Researcher: A methionine flanked by aspartates marks a helix on our target, a Gfo/Idh/MocA-like oxidoreductase N-terminal domain-containing protein from Panacibacter. The binder is a nanobody, numbered sequentially along its chain.

Target: MDKYKNVGLIECRDHGPVLQMSETSKLNGYNIKKVYLNNNISEKEVKDQYPQAEIVNDTRSIINDALIDLVIVSSPHDADMDIVGEVLEAGKYVRVI

Starting binder: EVQLVESGGGLVQAGGSLRLSCAASGSTIEDSDLRWYRQAPGKQRELVASIFYNGQIVYVDSVKGRFTISRDNAENTLYLQMNSLKPEDTAVYYCWDRNPSNGGKPYWGQGTQVTVSS

The two are predicted to dock like this:
């Protein structure tokens, strides 16, 4: 069960907190390596929840990272679903929350 | 002109099943990206499931294992089979179609109401 996979988080929510603690219980056992924020969500909040994660400013830094096996796309809007398509084309697993 | 007409919504008890249909005209869905969205009262519209033009399928976590998206290219119709329905699945469900042959513009259906009672 508790096998870690290198995971990228793409947070698409326009405002409010990054992926909440209750949703993160579903992520136990994952190693969140990179986080992309689609808006002005506080970087401090991200570091509080994912202190070892690198915050990136371009989704390609996650999609093209050969060490990332799974990408979590949180709260995607219509246009953000193109990102999901890109993740799949890159041969990675995707979870949409 | 692309037109998308949803049907199959209704009232169902929790644990029940419904099959939604989206009949498309003016777009050949075999070549399309296709999606189901839903919107509950007071909430933002959210993705439910997607078929990409290359046949790859994605579900949001909350419906994975319960809902199945599919298409019938001969009937030019998109489907959503919804099993093990829960009250939180109550929403207006919309189909969505994007096809390169119509300039890559997305088109929306008018929506069909799904109500799941406890």

Modeller: Every structure and binding outcome here comes from computed models of the pair, not from measurement. The starting binder has no reliable placement on the target.

Researcher: Then binder Ser50, in CDR2, has no contacts to go by. Which way does affinity move with S50Y?

Modeller: Downward, by prediction. The binder still finds no definite position, so contacts cannot explain it. The start remains the current lead.

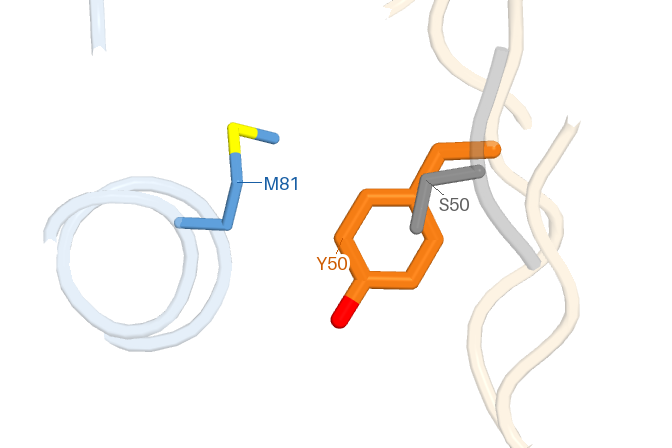
S50Y near target Met81, with the old side chain gray, the new one orange and the target's residues blue. Each close-up shows one of several predicted models, with close polar atoms joined by dashes; some don't hold up in repeat predictions, and the text doesn't count them.

Researcher: Does S50K, at that same serine, make a weaker binder?

Modeller: Yes, it is predicted weaker. The placement is again too uncertain to say why, and serine stays.

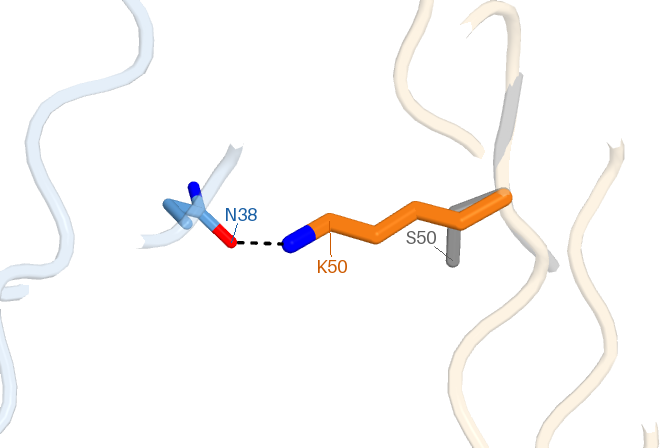
S50K near target Asn38, with the old binder laid onto the new pose.

Researcher: Binder Leu34, in CDR1, has no assignable contacts either. Is L34V an upgrade?

Modeller: Yes, a large predicted upgrade, and this candidate becomes the current lead. The binder now has a defined position, although Val34 makes no lasting target contact. The smaller, branched side chain may act internally, helping to arrange the binding face.

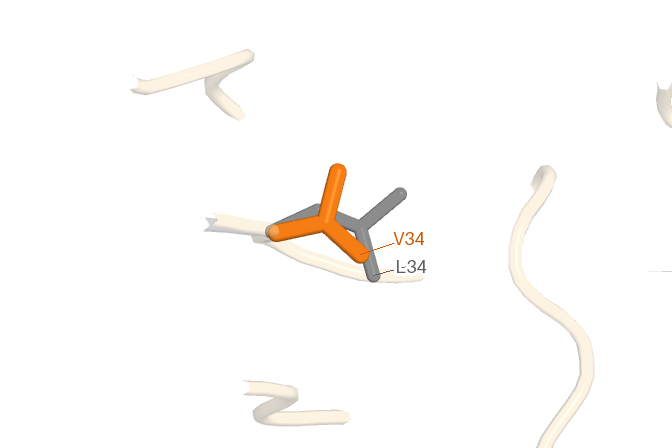
L34V, with no target residue close enough to draw.

Researcher: Binder Phe52, in CDR2, rests against target Val84, Gly85 and Leu88. Where does F52Y take the affinity?

Modeller: Downward in the model, so phenylalanine stays. Tyrosine keeps that packing and hydrogen-bonds to the backbone of target Met81, but binder Arg45 loses its salt bridge to target Asp78. In this background, accommodating the hydroxyl may cost more than it returns.

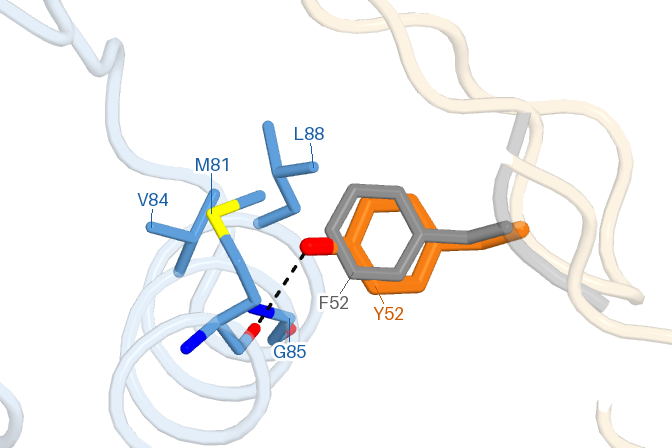
F52Y beside target Met81, Val84, Gly85 and Leu88.

Researcher: Binder Arg98, in CDR3, forms a salt bridge with target Asp82. Does R98Y weaken binding?

Modeller: Yes, predicted binding is far weaker, and the replacement is dropped. The binder no longer docks reliably, plausibly because a bulky neutral ring is a poor substitute for a positive charge beside the aspartate.

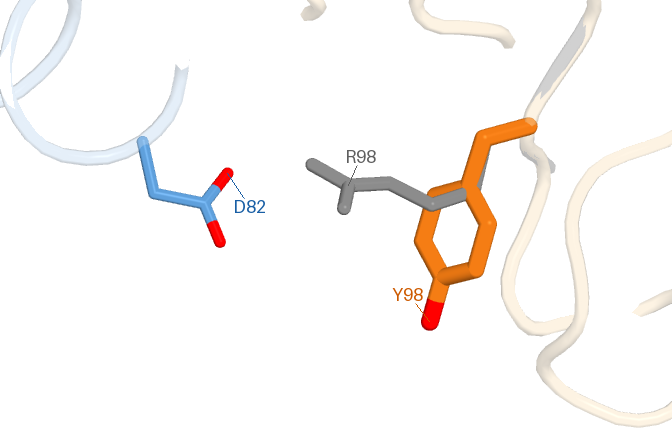
R98Y near target Asp82, with the variant laid onto the earlier design's pose.

Researcher: Consider Y53R+Q56N+R98K+P106S. In the binder's CDR2, Gln56 lies against target Leu88 and Tyr53 has no regular partner. In CDR3, Arg98 pairs with target Asp82 and Pro106 has no lasting contact. Is the set an upgrade?

Modeller: Yes, a predicted upgrade, and all four enter the current lead. Asn56 still meets Leu88, while Arg53, Lys98 and Ser106 hold no consistent contact. Binder Asn54 gains a hydrogen bond to target Glu89, which may help, but no single replacement can take the credit.

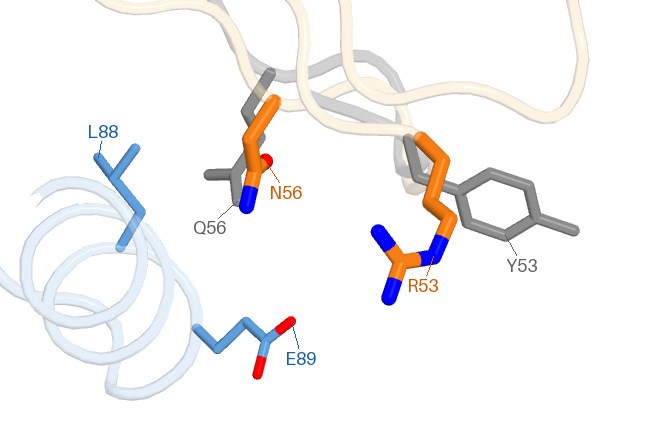
Q56N and Y53R with target Leu88 and Glu89.

Researcher: Binder Asn102, in CDR3, has no stable target contact. Which way does affinity go with N102L?

Modeller: Nowhere much; the prediction stays about level. Leucine finds no partner either. A hydrogen bond appears between binder Gln44 and target Asp14 without evident benefit, and Asn102 stays.

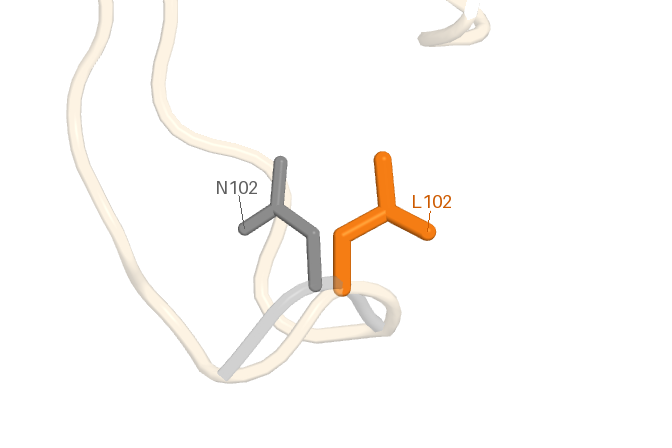
N102L, with no target residue within drawing range.

Researcher: Binder Phe52 still sits against target Val84, Gly85 and Leu88. Does F52Y make this current lead a weaker binder?

Modeller: No, a stronger one by prediction, and it is carried forward. The ring keeps its packing, and tyrosine adds hydrogen bonds to the backbone of target Met81 and Gly85. The same replacement lost earlier, so the four intervening changes may let the hydroxyl fit the helix more comfortably.

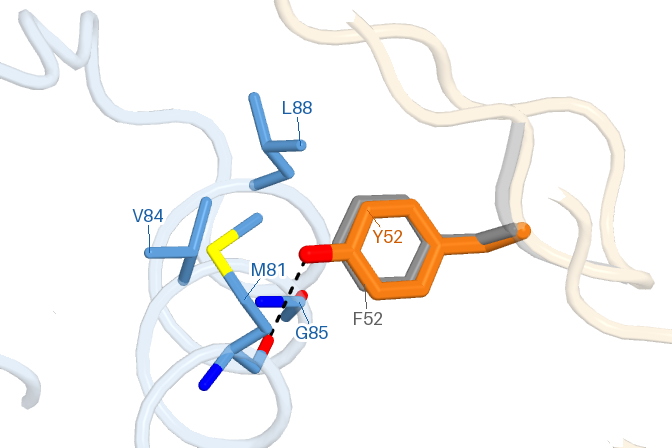
F52Y against target Met81, Val84, Gly85 and Leu88.

Researcher: With that tyrosine in place, binder Asn102 still lacks a partner. Is N102L an upgrade here?

Modeller: No, more of a sidegrade in the model, and it is not kept. Leucine again makes no sustained contact, so the added hydrophobic surface probably has nothing to cover.

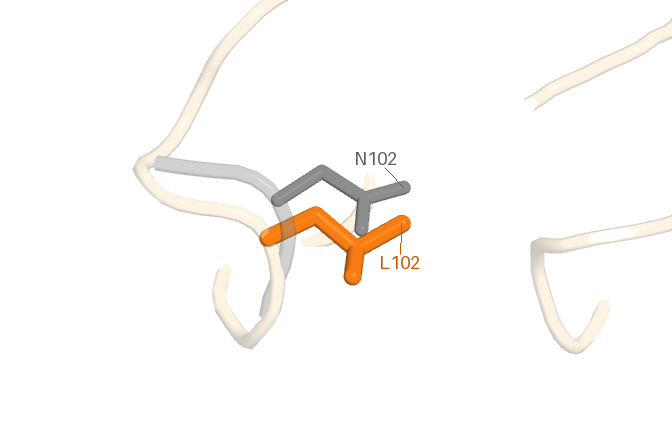
N102L, with no target residue near enough to show.

Researcher: Binder Tyr52 bonds to the backbone of target Met81 and Gly85 and covers Val84, Gly85 and Leu88. Which direction does affinity move with Y52M?

Modeller: Sharply downward, by prediction, with no dependable placement left. Methionine is hydrophobic but flexible, and probably cannot replace a flat ring over the opening that glycine leaves on the helix. Tyrosine stays.

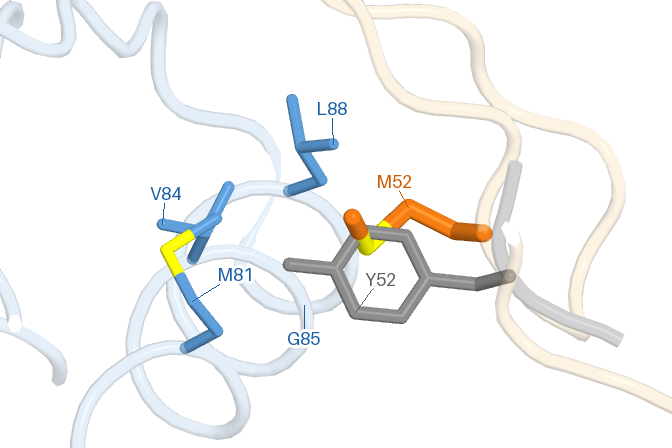
Y52M with target Met81, Val84, Gly85 and Leu88.

Researcher: Binder Tyr59, in CDR2, only grazes target Val96. Does Y59N weaken binding?

Modeller: Yes, it is predicted weaker and is set aside. Asparagine loses that light touch. The ring may also support the binder's own structure, since so marginal a contact hardly explains the result.

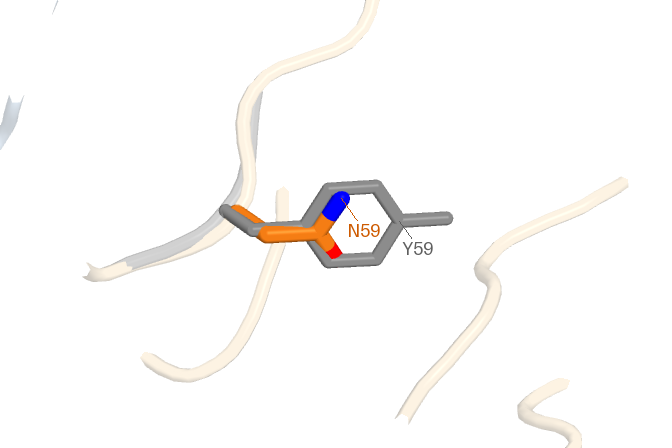
Y59N, with no target residue close enough to draw.

Researcher: Take Y52V+N56D+V58T+Y59N, all in CDR2. Binder Tyr52 lies on the target helix and bonds to its backbone, Asn56 meets target Leu88, Val58 meets Val84, and Tyr59 brushes Val96. Is this an upgrade?

Modeller: No, a large predicted downgrade, with no trustworthy placement, and none of it is kept. Removing the rings and putting polar groups against hydrophobic residues could both hurt, but their shares cannot be separated.

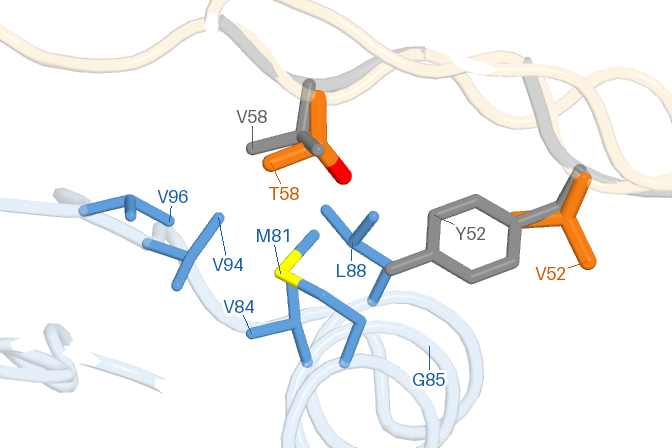
Y52V and V58T laid onto the earlier design's pose, with target Met81, Val84, Gly85, Leu88, Val94 and Val96.

Researcher: Another CDR2 candidate is S50R+Y52F+N56A+I57F. Binder Ser50 skims target Met81 and Ile57 skims Leu88, while Tyr52 and Asn56 hold the contacts just described. Is it a weaker binder?

Modeller: Yes, far weaker in the model, and it is discarded. Its position becomes uncertain. Arginine may crowd Met81 while the tyrosine's hydrogen bonds are lost, though this candidate isolates neither effect.

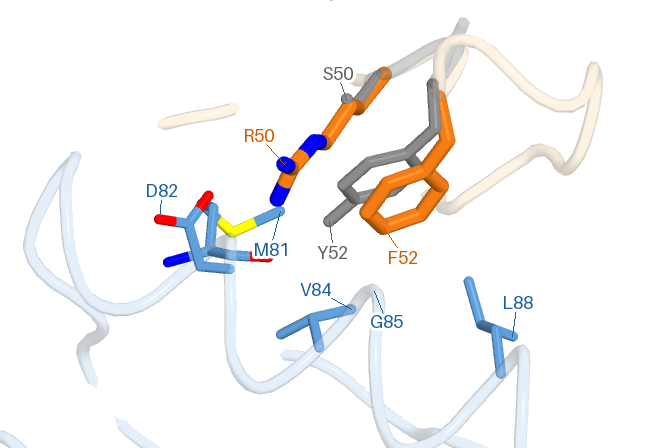
Y52F and S50R laid onto the earlier design's pose, with target Met81, Asp82, Val84, Gly85 and Leu88.

Researcher: Binder Glu30, in CDR1, has no persistent target contact. Where does affinity go with E30R?

Modeller: It stays roughly put, by prediction. Arginine makes no lasting contact either, suggesting that the charge reversal falls outside the interface. Glutamate remains.

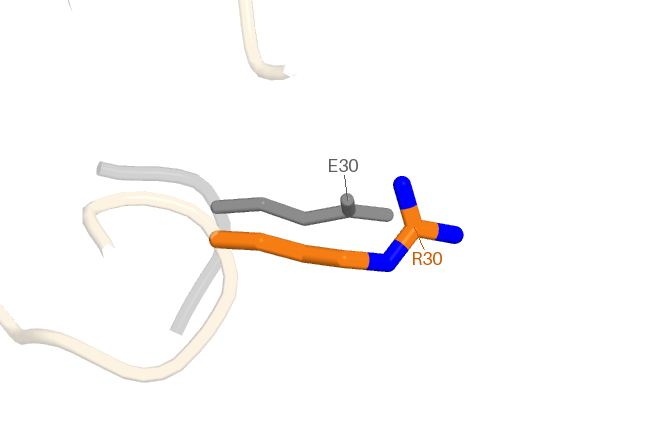
E30R, with no target residue within drawing range.

Researcher: Back to binder Tyr52, with its ring on the target helix and its bonds to the Met81 and Gly85 backbone. Is Y52S an upgrade?

Modeller: No, a steep predicted downgrade, and the binder loses its defined position. Serine has a hydroxyl, but presumably lacks the reach for those bonds and the surface to cover Val84 and Leu88. Tyrosine stays.

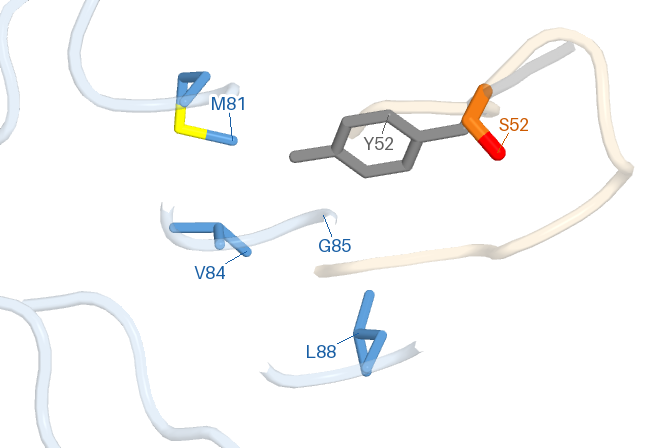
Y52S laid onto the earlier design's pose, with target Met81, Val84, Gly85 and Leu88.

Researcher: Binder Arg35, in CDR1, hydrogen-bonds to the backbone of target Asp78 and leans on Met81. Which way does R35L move affinity?

Modeller: Far downward in the model, leaving no convincing placement, so arginine is retained. Leucine might suit methionine, but it is shorter and offers neither a hydrogen bond nor a positive charge to this acidic stretch.

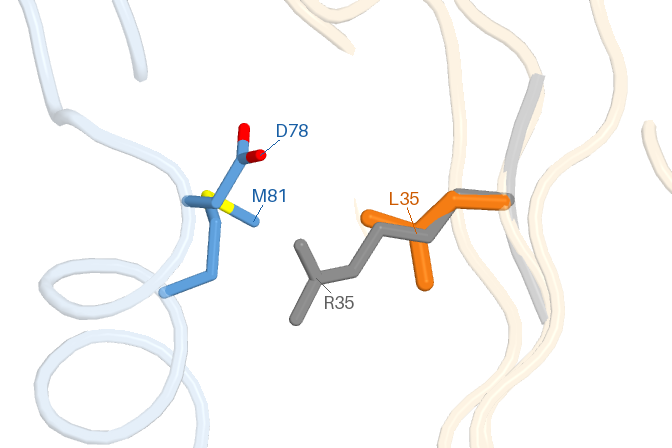
R35L laid onto the earlier design's pose, with target Asp78 and Met81.

Researcher: Binder Trp96, in CDR3, has no consistent target contact. Does W96A make a weaker binder?

Modeller: No, a stronger one by prediction, and it becomes the current lead. Ala96 has no target partner either, but binder Arg35 trades its backbone bond for a salt bridge with target Asp78. Binder Leu47 now meets target Val96, and binder Val60 meets target Ile97. Removing the bulky ring may let the surrounding face settle closer.

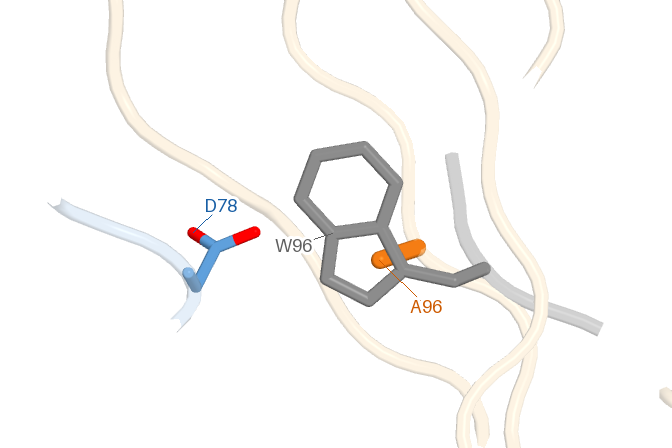
W96A with target Asp78.

Researcher: Which design is best overall?

Modeller: That one, carrying L34V+F52Y+Y53R+Q56N+W96A+R98K+P106S. It is predicted to bind far better than the start, with a confidently modelled interface.

Final binder: EVQLVESGGGLVQAGGSLRLSCAASGSTIEDSDVRWYRQAPGKQRELVASIYRNGNIVYVDSVKGRFTISRDNAENTLYLQMNSLKPEDTAVYYCADKNPSNGGKSYWGQGTQVTVSS

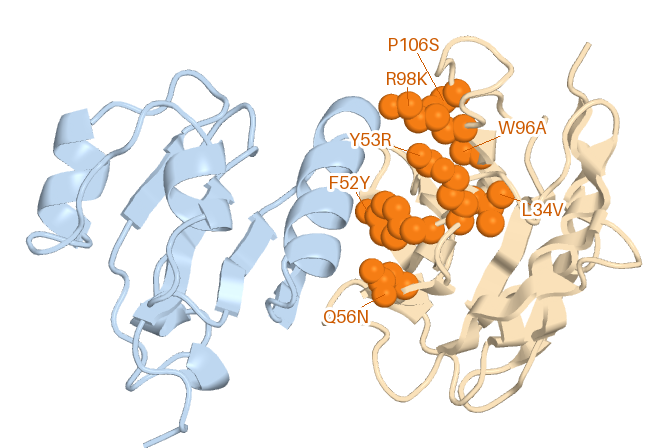
The whole final complex, with the target pale blue, the binder pale orange and side chains that differ from the start as orange spheres.

Researcher: What does this target want from a binder?

Modeller: The predictions favor an aromatic ring at binder position 52, over target Val84, Gly85 and Leu88, with tyrosine preferred once the surrounding sequence suits it. Binder Val58 and Asn56 extend that packing, and Asn54 hydrogen-bonds to target Glu89.

They also favor positive and hydrogen-bonding side chains at the helix's acidic start. In the final model, binder Arg35 pairs with target Asp78 and binder Lys98 with target Asp82, while binder Tyr37 and Ser106 hydrogen-bond to Asp78. In the framework, hydrophobic Leu47 and Val60 meet the target strand around Val96, and Asp61 forms a salt bridge with target Arg95, though those positions were never varied.

Smaller residues at binder positions 34 and 96 are favored, apparently indirectly, while the replacements at 30 and 102 make little difference. The predictions argue against losing the ring at 52 or 59, against leucine at 35 or tyrosine at 98 in place of a positive charge, and, less certainly, against bulky side chains at 50.